# A nanobody against an ABC-type quaternary amine transporter

A phenylalanine sits in a loop of an ABC-type quaternary amine transporter, just after a pair of glycines and just before a proline and a histidine. It marks the site addressed here by a nanobody, or VHH. Nearby helices supply leucines, arginines and another phenylalanine, and a strand adds a tyrosine and an isoleucine.

Target sequence: MIAVENVSKTYGGQTALAATSLDFAEGKTTVLIGPSGCGKSTLLRIIVGLITPDAGRVALDGQEMTPASAERLRHGIGYVIQDGGLFPHLTAERNVTLLARFLGRPNGEMEGRVKELADLVQLPRESLARFPANLSGGQRQRVGLMRALMLDPKLLLLDEPLGALDPITRYELQTQLKEIFERLGKTVILVTHDMGEAAYFATGEIVLMQSGKIVQRGSLDDLLERPAQPYVSQFIRAQRSPLADVPEVPSA

Starting nanobody: QVQLQESGGGLVQAGGSLRLSCAASGNISSLKFMGWYRQAPGKERELVASIIAGIEIGYADSVKGRFTISRDNAKNTVYLQMNSLKPEDTAVYYCAAPKSLLILSLGGRAGNMDYWGQGTQVTVSS

The two are predicted to dock like this:
């Protein structure tokens, strides 16, 4: 499981993340939401051990994330980023298997896993032989998800996974991601700036951040009907679609 | 900490060749990915060539067939052999490496690199 205990980070006197403690419900999707620069990415990078916090600690399954343990612990984390993050000169299949090949996994095991994952994310098998330039944006994101799941991690971190997609592809992938999360029962941390995504994906808490701090955490209903401060309602209202059939958010 | 130092740049006429070297020192046990990047005036740094030890070598389309990346593990040095140079290859060339194997899940964009050399100028005259 994941424990974030009093972690903080400052860059050149500017606080990127104030002292933050969070736990993430096992088998559920927790959504981190907030504006650009709110500390979401800093928190994710601390969790994967890319950034050493100035104070506090992170533990994965009771094991502390340190510079010494980070490489081993990351094998239990699947990471999906906004643009797919694929090496352009490798085929989809070679992108998906890259870390497993580096770790020396048996070829037959990798081949079977790739086929299983392609079916899971609904990627046509013929697409596995294509280079990223010959894949659609949605297909590149599906390949990125296959790569994140390749080592069968317990934890998935998704950093703005839908942010670079056109609206129709975004809607399709959104639906498929939710089905995959439910089917696999993984613990998921999803970072987004989009309240609609938060409402759609969260099966655990929604955690609203601003200026390196947690402003409120809770269910969607908590944020809508019991805002902890006016900023919560303001943030949600700023996210409203003109076409959405969403009730007006009460002022706090 | 890892320290990277490039060498071998200079002025060369179009059609000529240069060989760049990137010597790595410090705590280099984690350096499985190493890449060459270049930055022309007014442009962003772009990946030119990469080597993932024992696994893959990749090249940008603009240099494929003309540039060759290689690694001497005994010397902890990565080379970029640049043949058939063109004026558009003029740039500052940098070698770079990430802190961790997470790069294998993030791709080789410049923003994902943690260690950079100081750069070496390559100027190709017409």
């Amino acid at each position: 499981m994941i424990a974030v205990e009093n972690v903080s980070k400052t860059y050149g006197g500017q606080t990127a993340l104030a002292a933050t403690s969070l736990d993430f419900a096992e088998g559920k999707t927790t959504v981190l939401i907030g504006p650009s620069g709110c500390g979401k990415s800093t928190l994710l990078r601390i969790i994967v051990g890319l950034i050493t916090p100035d104070a506090g600690r992170v533990a994965l399954d009771g094991q502390e994330m340190t510079p010494a343990s980070a490489e081993r612990l990351r094998h239990g984390i699947g990471y999906v980023i906004q643009d797919g993050g694929l090496f352009p000169h490798l085929t989809a299949e070679r992108n998906v298997t890259l870390l497993a090949r580096f770790l020396g996994r048996p070829n037959g095991e990798m081949e079977g896993r790739v086929k299983e994952l392609a079916d899971l994310v609904q990627l046509p098998r013929e697409s596995l032989a294509r280079f990223p330039a010959n894949l659609s944006g949605g297909q590149r994101q599906r390949v990125g998800l296959m790569r994140a799941l390749m080592l069968d991690p317990k934890l998935l971190l998704l950093d703005e996974p839908l942010g670079a997609l056109d609206p129709i592809t975004r809607y399709e992938l959104q639906t498929q991601l939710k089905e995959i999360f439910e089917r696999l029962g993984k613990t998921v941390i999803l970072v987004t700036h989009d309240m609609g995504e938060a409402a759609y994906f969260a099966t655990g808490e929604i955690v609203l951040m601003q200026s390196g701090k947690i402003v409120q955490r809770g269910s969607l209903d908590d944020l809508l009907e019991r805002p902890a401060q006016p900023y919560v309602s303001q943030f949600i209202r700023a996210q409203r679609s003109p076409l959405a059939d969403v009730p007006e958010v009460p002022s706090a | 900490q890892v320290q990277l130092q490039e060498s071998g740049g200079g002025l060369v006429q179009a059609g000529g060749s240069l060989r760049l070297s990137c010597a790595a020192s410090g705590n280099i046990s984690s350096l499985k990915f190493m890449g060459w990047y270049r930055q022309a005036p007014g442009k962003e740094r772009e990946l030119v060539a990469s080597i993932i030890a024992g696994i893959e070598i990749g090249y940008a389309d603009s240099v494929k067939g003309r540039f060759t990346i290689s690694r001497d593990n005994a010397k902890n040095t990565v080379y970029l052999q640049m043949n058939s140079l063109k004026p558009e290859d003029t740039a500052v060339y940098y070698c770079a490496a990430p802190k961790s194997l997470l790069i294998l899940s993030l791709g080789g964009r410049a923003g994902n690199m943690d260690y950079w050399g100081q750069g070496t100028q390559v100027t190709v005259s017409s």

Every structure and binding effect described here is predicted by computation, not measured. Numbering runs sequentially along each chain rather than following an antibody scheme. Each candidate carries one or more swaps in the nanobody and is compared with the template, the best design up to that point.

## 1. E56Q

The swap E56Q, in CDR2, is predicted to weaken binding. In the template, E56 rests against the target's L90 and forms salt bridges with its R94 and R101. Glutamine has nearly the same shape but no charge, and it keeps no lasting contact with the target. Some neighboring hydrophobic contacts also shift, but the likeliest cause is the loss of a negative charge beside the arginines.

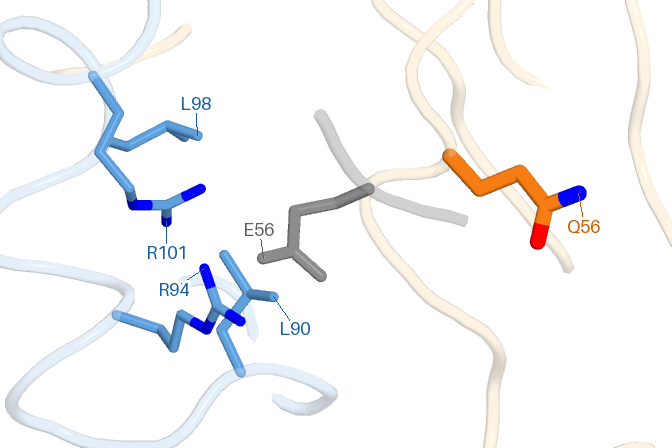
E56Q beside the target's L90, R94, L98 and R101, with the old side chain in gray, the new one in orange and target residues in blue. Here and below, any dashes link polar atoms that lie close in one sampled model; the discussion ignores those that don't recur across predictions.

## 2. I52R

With I52R, also in CDR2, predicted affinity decreases sharply. The template's isoleucine lies against the target's L98, whereas the candidate cannot be placed reliably on the target. Arginine probably suits this spot poorly because it brings a long, positive side chain to a greasy surface near the target's own R101.

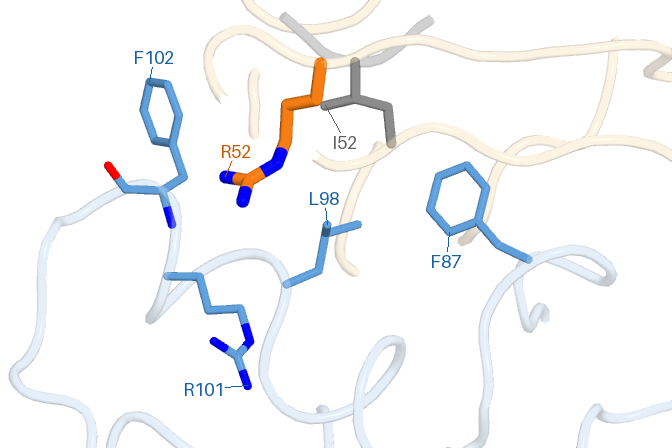
I52R with the target's F87, L98, R101 and F102.

## 3. S100R, L104E and L106A

Combining the CDR3 swaps S100R, L104E and L106A gives much lower predicted affinity, and no trustworthy complex emerges. In the template, S100 only grazes the target's L50, E71 and R74. L104 nestles against target residues L98, L99 and F102, while L106 covers the strand residues Y79 and I81.

Glutamate would put a charge among hydrocarbons, alanine would leave the strand less covered, and arginine would crowd the target's R74. Any of these could contribute.

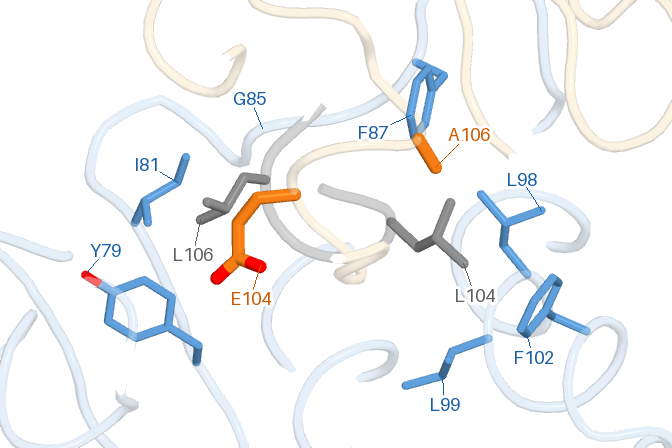
L104E and L106A laid onto the template's pose, with the target's Y79, I81, G85, F87, L98, L99 and F102.

## 4. Y59S, L106N and R109H

The candidate with Y59S in CDR2 and L106N and R109H in CDR3 is far inferior by the score, and its binding mode is uncertain. The template's Y59 merely brushes the target's H89. Asparagine puts a polar amide where L106 meets the target's Y79 and I81. Histidine, shorter than arginine and mostly neutral, is a poor substitute in R109's salt bridge to the target's D83. These effects cannot be separated here.

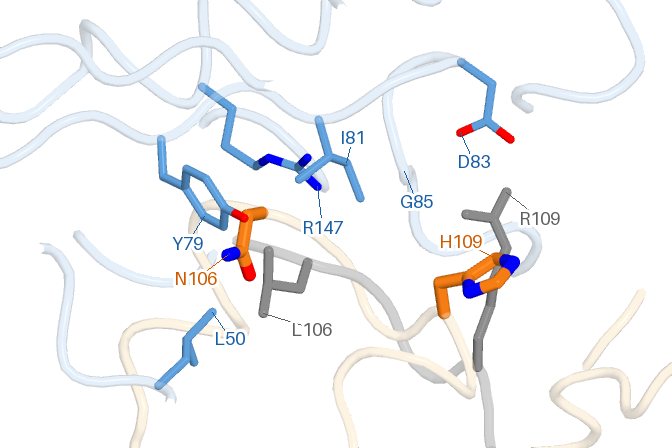
L106N and R109H with the target's L50, Y79, I81, D83, G85 and R147.

## 5. A53L, L106F and A110P

Together, A53L in CDR2 and L106F and A110P in CDR3 are predicted to strengthen binding. Alanine 53 makes no lasting contact, but leucine reaches the target's L98 and F102. F106 keeps the contacts with the target's Y79 and I81 and extends to its L50. Position 110 stays clear of the target as either residue.

Elsewhere, the nanobody's L101 and L104 lose touch with the target's F102, and L104 gains its F87. Fuller coverage of hydrophobic surface is a plausible explanation, although no single swap can take the credit. This candidate becomes the template.

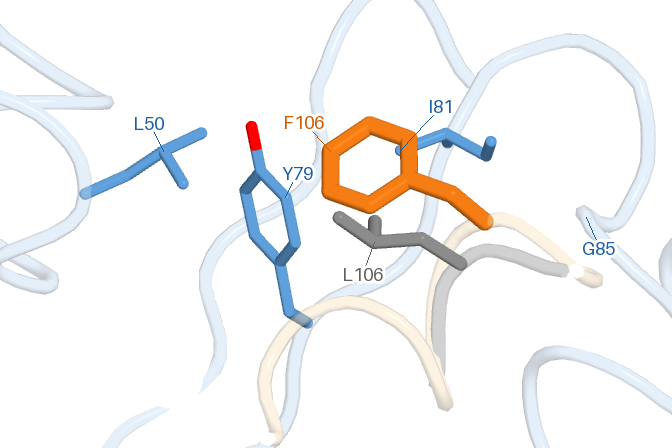
L106F with the target's L50, Y79, I81 and G85.

## 6. Y59Q and F106L

Predicted affinity is lower when Y59Q in CDR2 is paired with F106L in CDR3. Glutamine, like tyrosine, only skims the target's H89. Leucine still meets the target's Y79 and I81 but falls short of its L50, and the nanobody's I52 trades the target's F87 and L98 for F102. The result fits a preference for the larger ring at 106, though Y59Q may share responsibility.

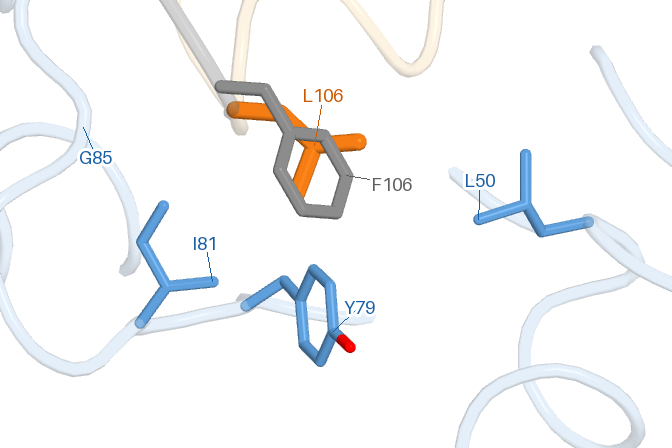
F106L with the target's L50, Y79, I81 and G85.

## 7. S105K

S105K, in CDR3, is predicted to weaken binding severely. The template's serine touches the target's Y79 and makes a backbone hydrogen bond to its R147. With lysine, the model finds no dependable arrangement. An unwelcome positive charge next to R147 is a reasonable inference.

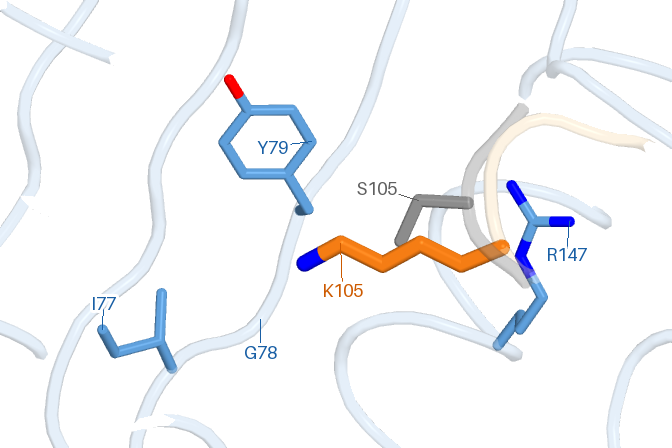
S105K with the target's I77, G78, Y79 and R147.

## 8. G58A

Predicted affinity increases with G58A, in CDR2. Glycine hardly reaches the target's H89, while alanine sits against both H89 and L90. The nanobody's framework residue A60 also gains H89, although its K32 leaves the target's F102. The added methyl group appears to fill a small gap beside the target loop, and it may also steady the backbone. The template now includes A58.

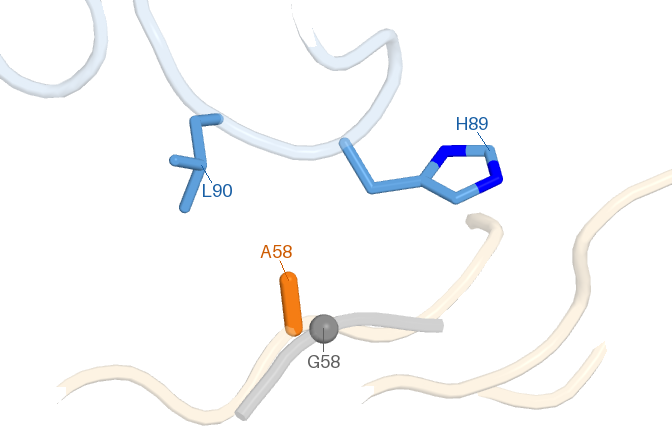
G58A with the target's H89 and L90.

## 9. E56K, L101N and L102I

With E56K in CDR2 and L101N and L102I in CDR3, predicted affinity is far lower and the complex cannot be modelled with confidence. Lysine reverses the charge facing the target's R94 and R101. Asparagine replaces a leucine that leans on the target's E71, and isoleucine reshapes a side chain lodged among its V48, L50, R74 and Y79. Candidate 1 makes the charge reversal a strong suspect, but this combination does not isolate it.

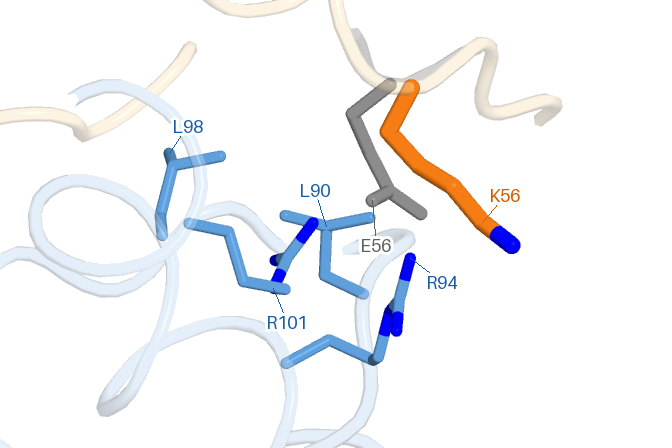
E56K laid onto the template's pose, with the target's L90, R94, L98 and R101.

## 10. L53A and A58N

The CDR2 swaps L53A and A58N make predicted affinity decrease steeply, leaving no credible docking arrangement. Alanine gives up the reach that lets L53 touch the target's L98 and F102. Asparagine asks for more room, and for hydrogen-bond partners, where A58 meets the target's H89 and L90. The starting design has a defined pose with A53, which casts suspicion on A58N or on the pairing.

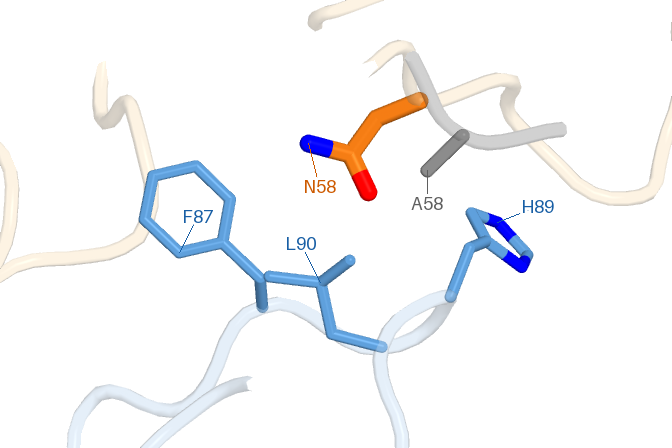
A58N with the target's F87, H89 and L90.

## 11. F33M, L53V and I55V

A candidate carrying F33M in CDR1 and L53V and I55V in CDR2 is markedly inferior by the score. Methionine retains F33's contact with the target's F87. V53, however, loses the target's L98 and F102, and V55 keeps its R101 and F102 but loses L98.

The nanobody's I52 also slips from the target's F87 and L90 toward F102, and framework residue L47 loses a backbone hydrogen bond to the target's H89. All three replacements are hydrophobic, so the combined result suggests that size and shape matter too.

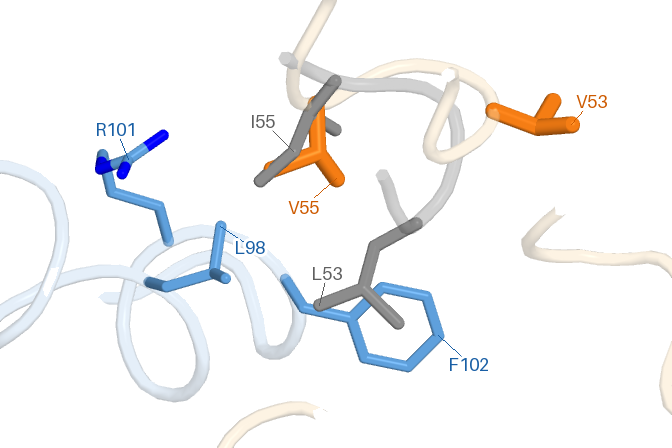
I55V and L53V with the target's L98, R101 and F102.

## 12. P98A and M113L

The CDR3 pair P98A and M113L is superior by the score. Neither position holds a contact with the target before or after, so direct contacts do not explain the gain. Elsewhere in the loop, S100 acquires a hydrogen bond to the target's R74, and R109 exchanges its salt bridge with the target's D83 for a hydrogen bond to the backbone of Q82. The swaps may act by changing how CDR3 sits. Both enter the template.

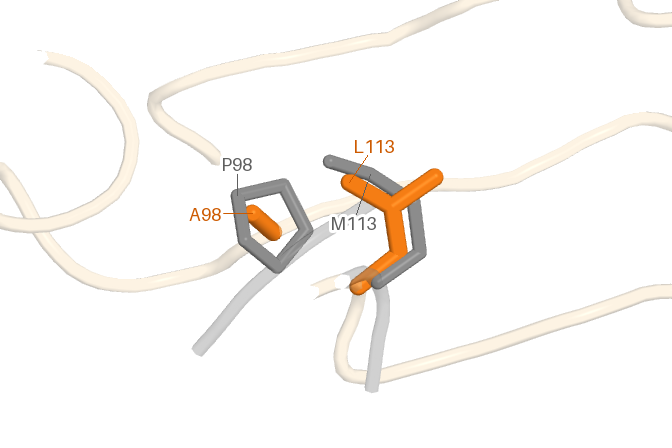
P98A and M113L, with no target residue near enough to be drawn.

## 13. L102I

L102I alone, in CDR3, leaves predicted affinity essentially unchanged. Both isomers contact the target's V48 and L50, and isoleucine touches its Y79 in place of R74. This patch seems to accept either shape, which makes L102I a less likely culprit in candidate 9. The template keeps leucine.

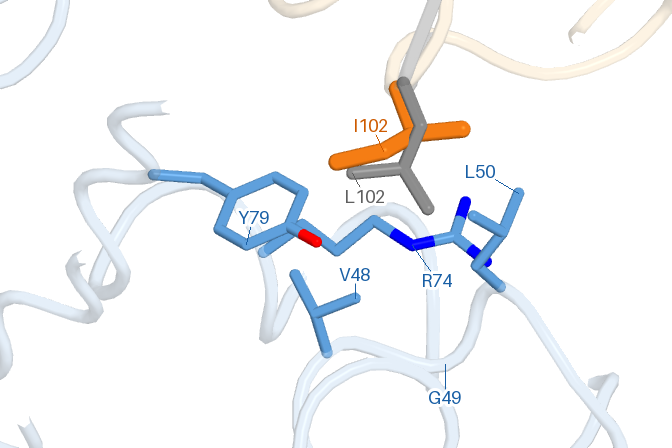
L102I with the target's V48, G49, L50, R74 and Y79.

## 14. S105Y

S105Y, in CDR3, is predicted neither to strengthen nor to weaken binding appreciably. Tyrosine preserves the contact with the target's Y79 and the backbone hydrogen bond to its R147, while the nanobody's A58 and L104 lose the target's L90 and F87, respectively. Since a large ring is tolerated, lysine's problem in candidate 7 is more likely charge than bulk. Serine stays.

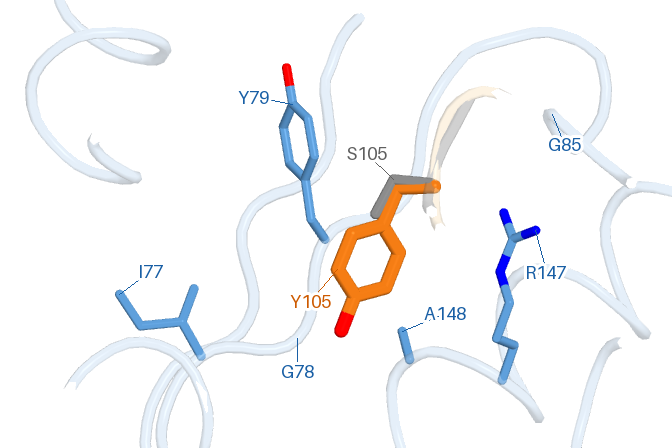
S105Y with the target's I77, G78, Y79, G85, R147 and A148.

## 15. I103V

Predicted affinity is about the same with I103V, in CDR3. Isoleucine lies against the target's F87, and the shorter valine only just reaches it. That contact apparently contributes little, perhaps because the nanobody's F33, I52 and L104 also surround the ring. The template is unchanged.

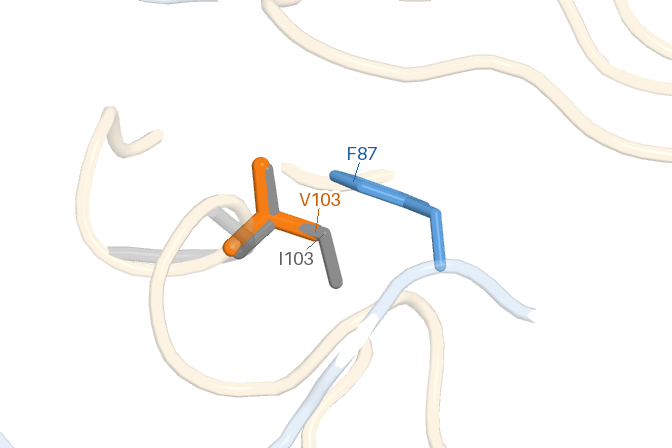
I103V with the target's F87.

## What the target wants

The best design is candidate 12, which carries A53L, G58A, P98A, L106F, A110P and M113L. Its interface is modelled with confidence, and its predicted affinity is much higher than that of the starting nanobody.

Final nanobody: QVQLQESGGGLVQAGGSLRLSCAASGNISSLKFMGWYRQAPGKERELVASIILGIEIAYADSVKGRFTISRDNAKNTVYLQMNSLKPEDTAVYYCAAAKSLLILSFGGRPGNLDYWGQGTQVTVSS

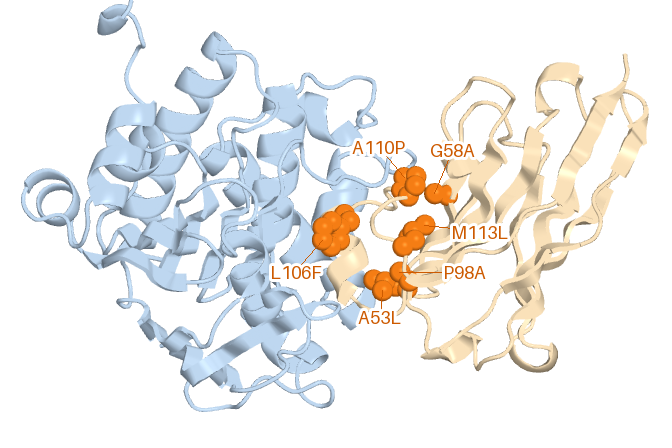
The final complex, with the target in pale blue, the nanobody in pale orange and side chains that differ from the start as orange spheres.

The predictions favor broad hydrophobic coverage. The nanobody's I52, L53, I55, L101 and L104 cover the helical patch formed by the target's L98, L99 and F102, and its F33 meets the target's F87. Leucine or isoleucine at 102 suits the target's V48 and L50. Phenylalanine appears preferable at 106, across the target's L50, Y79 and I81, though it is never tested alone. A small alanine at 58 fits against the target's H89 and L90.

Among polar contacts, the predictions favor a negative charge at nanobody position 56, facing the target's R94 and R101. Backbone hydrogen bonds link the nanobody's L104 and S105 to the target's R147, and its G107 to the target's G85. Position 105 accepts serine or tyrosine, and 103 accepts isoleucine or valine.

The clearest things to avoid are a positive charge at nanobody position 52 or 105 and loss of the charge at 56. Evidence from combined swaps also argues against shrinking 53 and 55, or placing polar side chains at 58, 101, 104 and 106.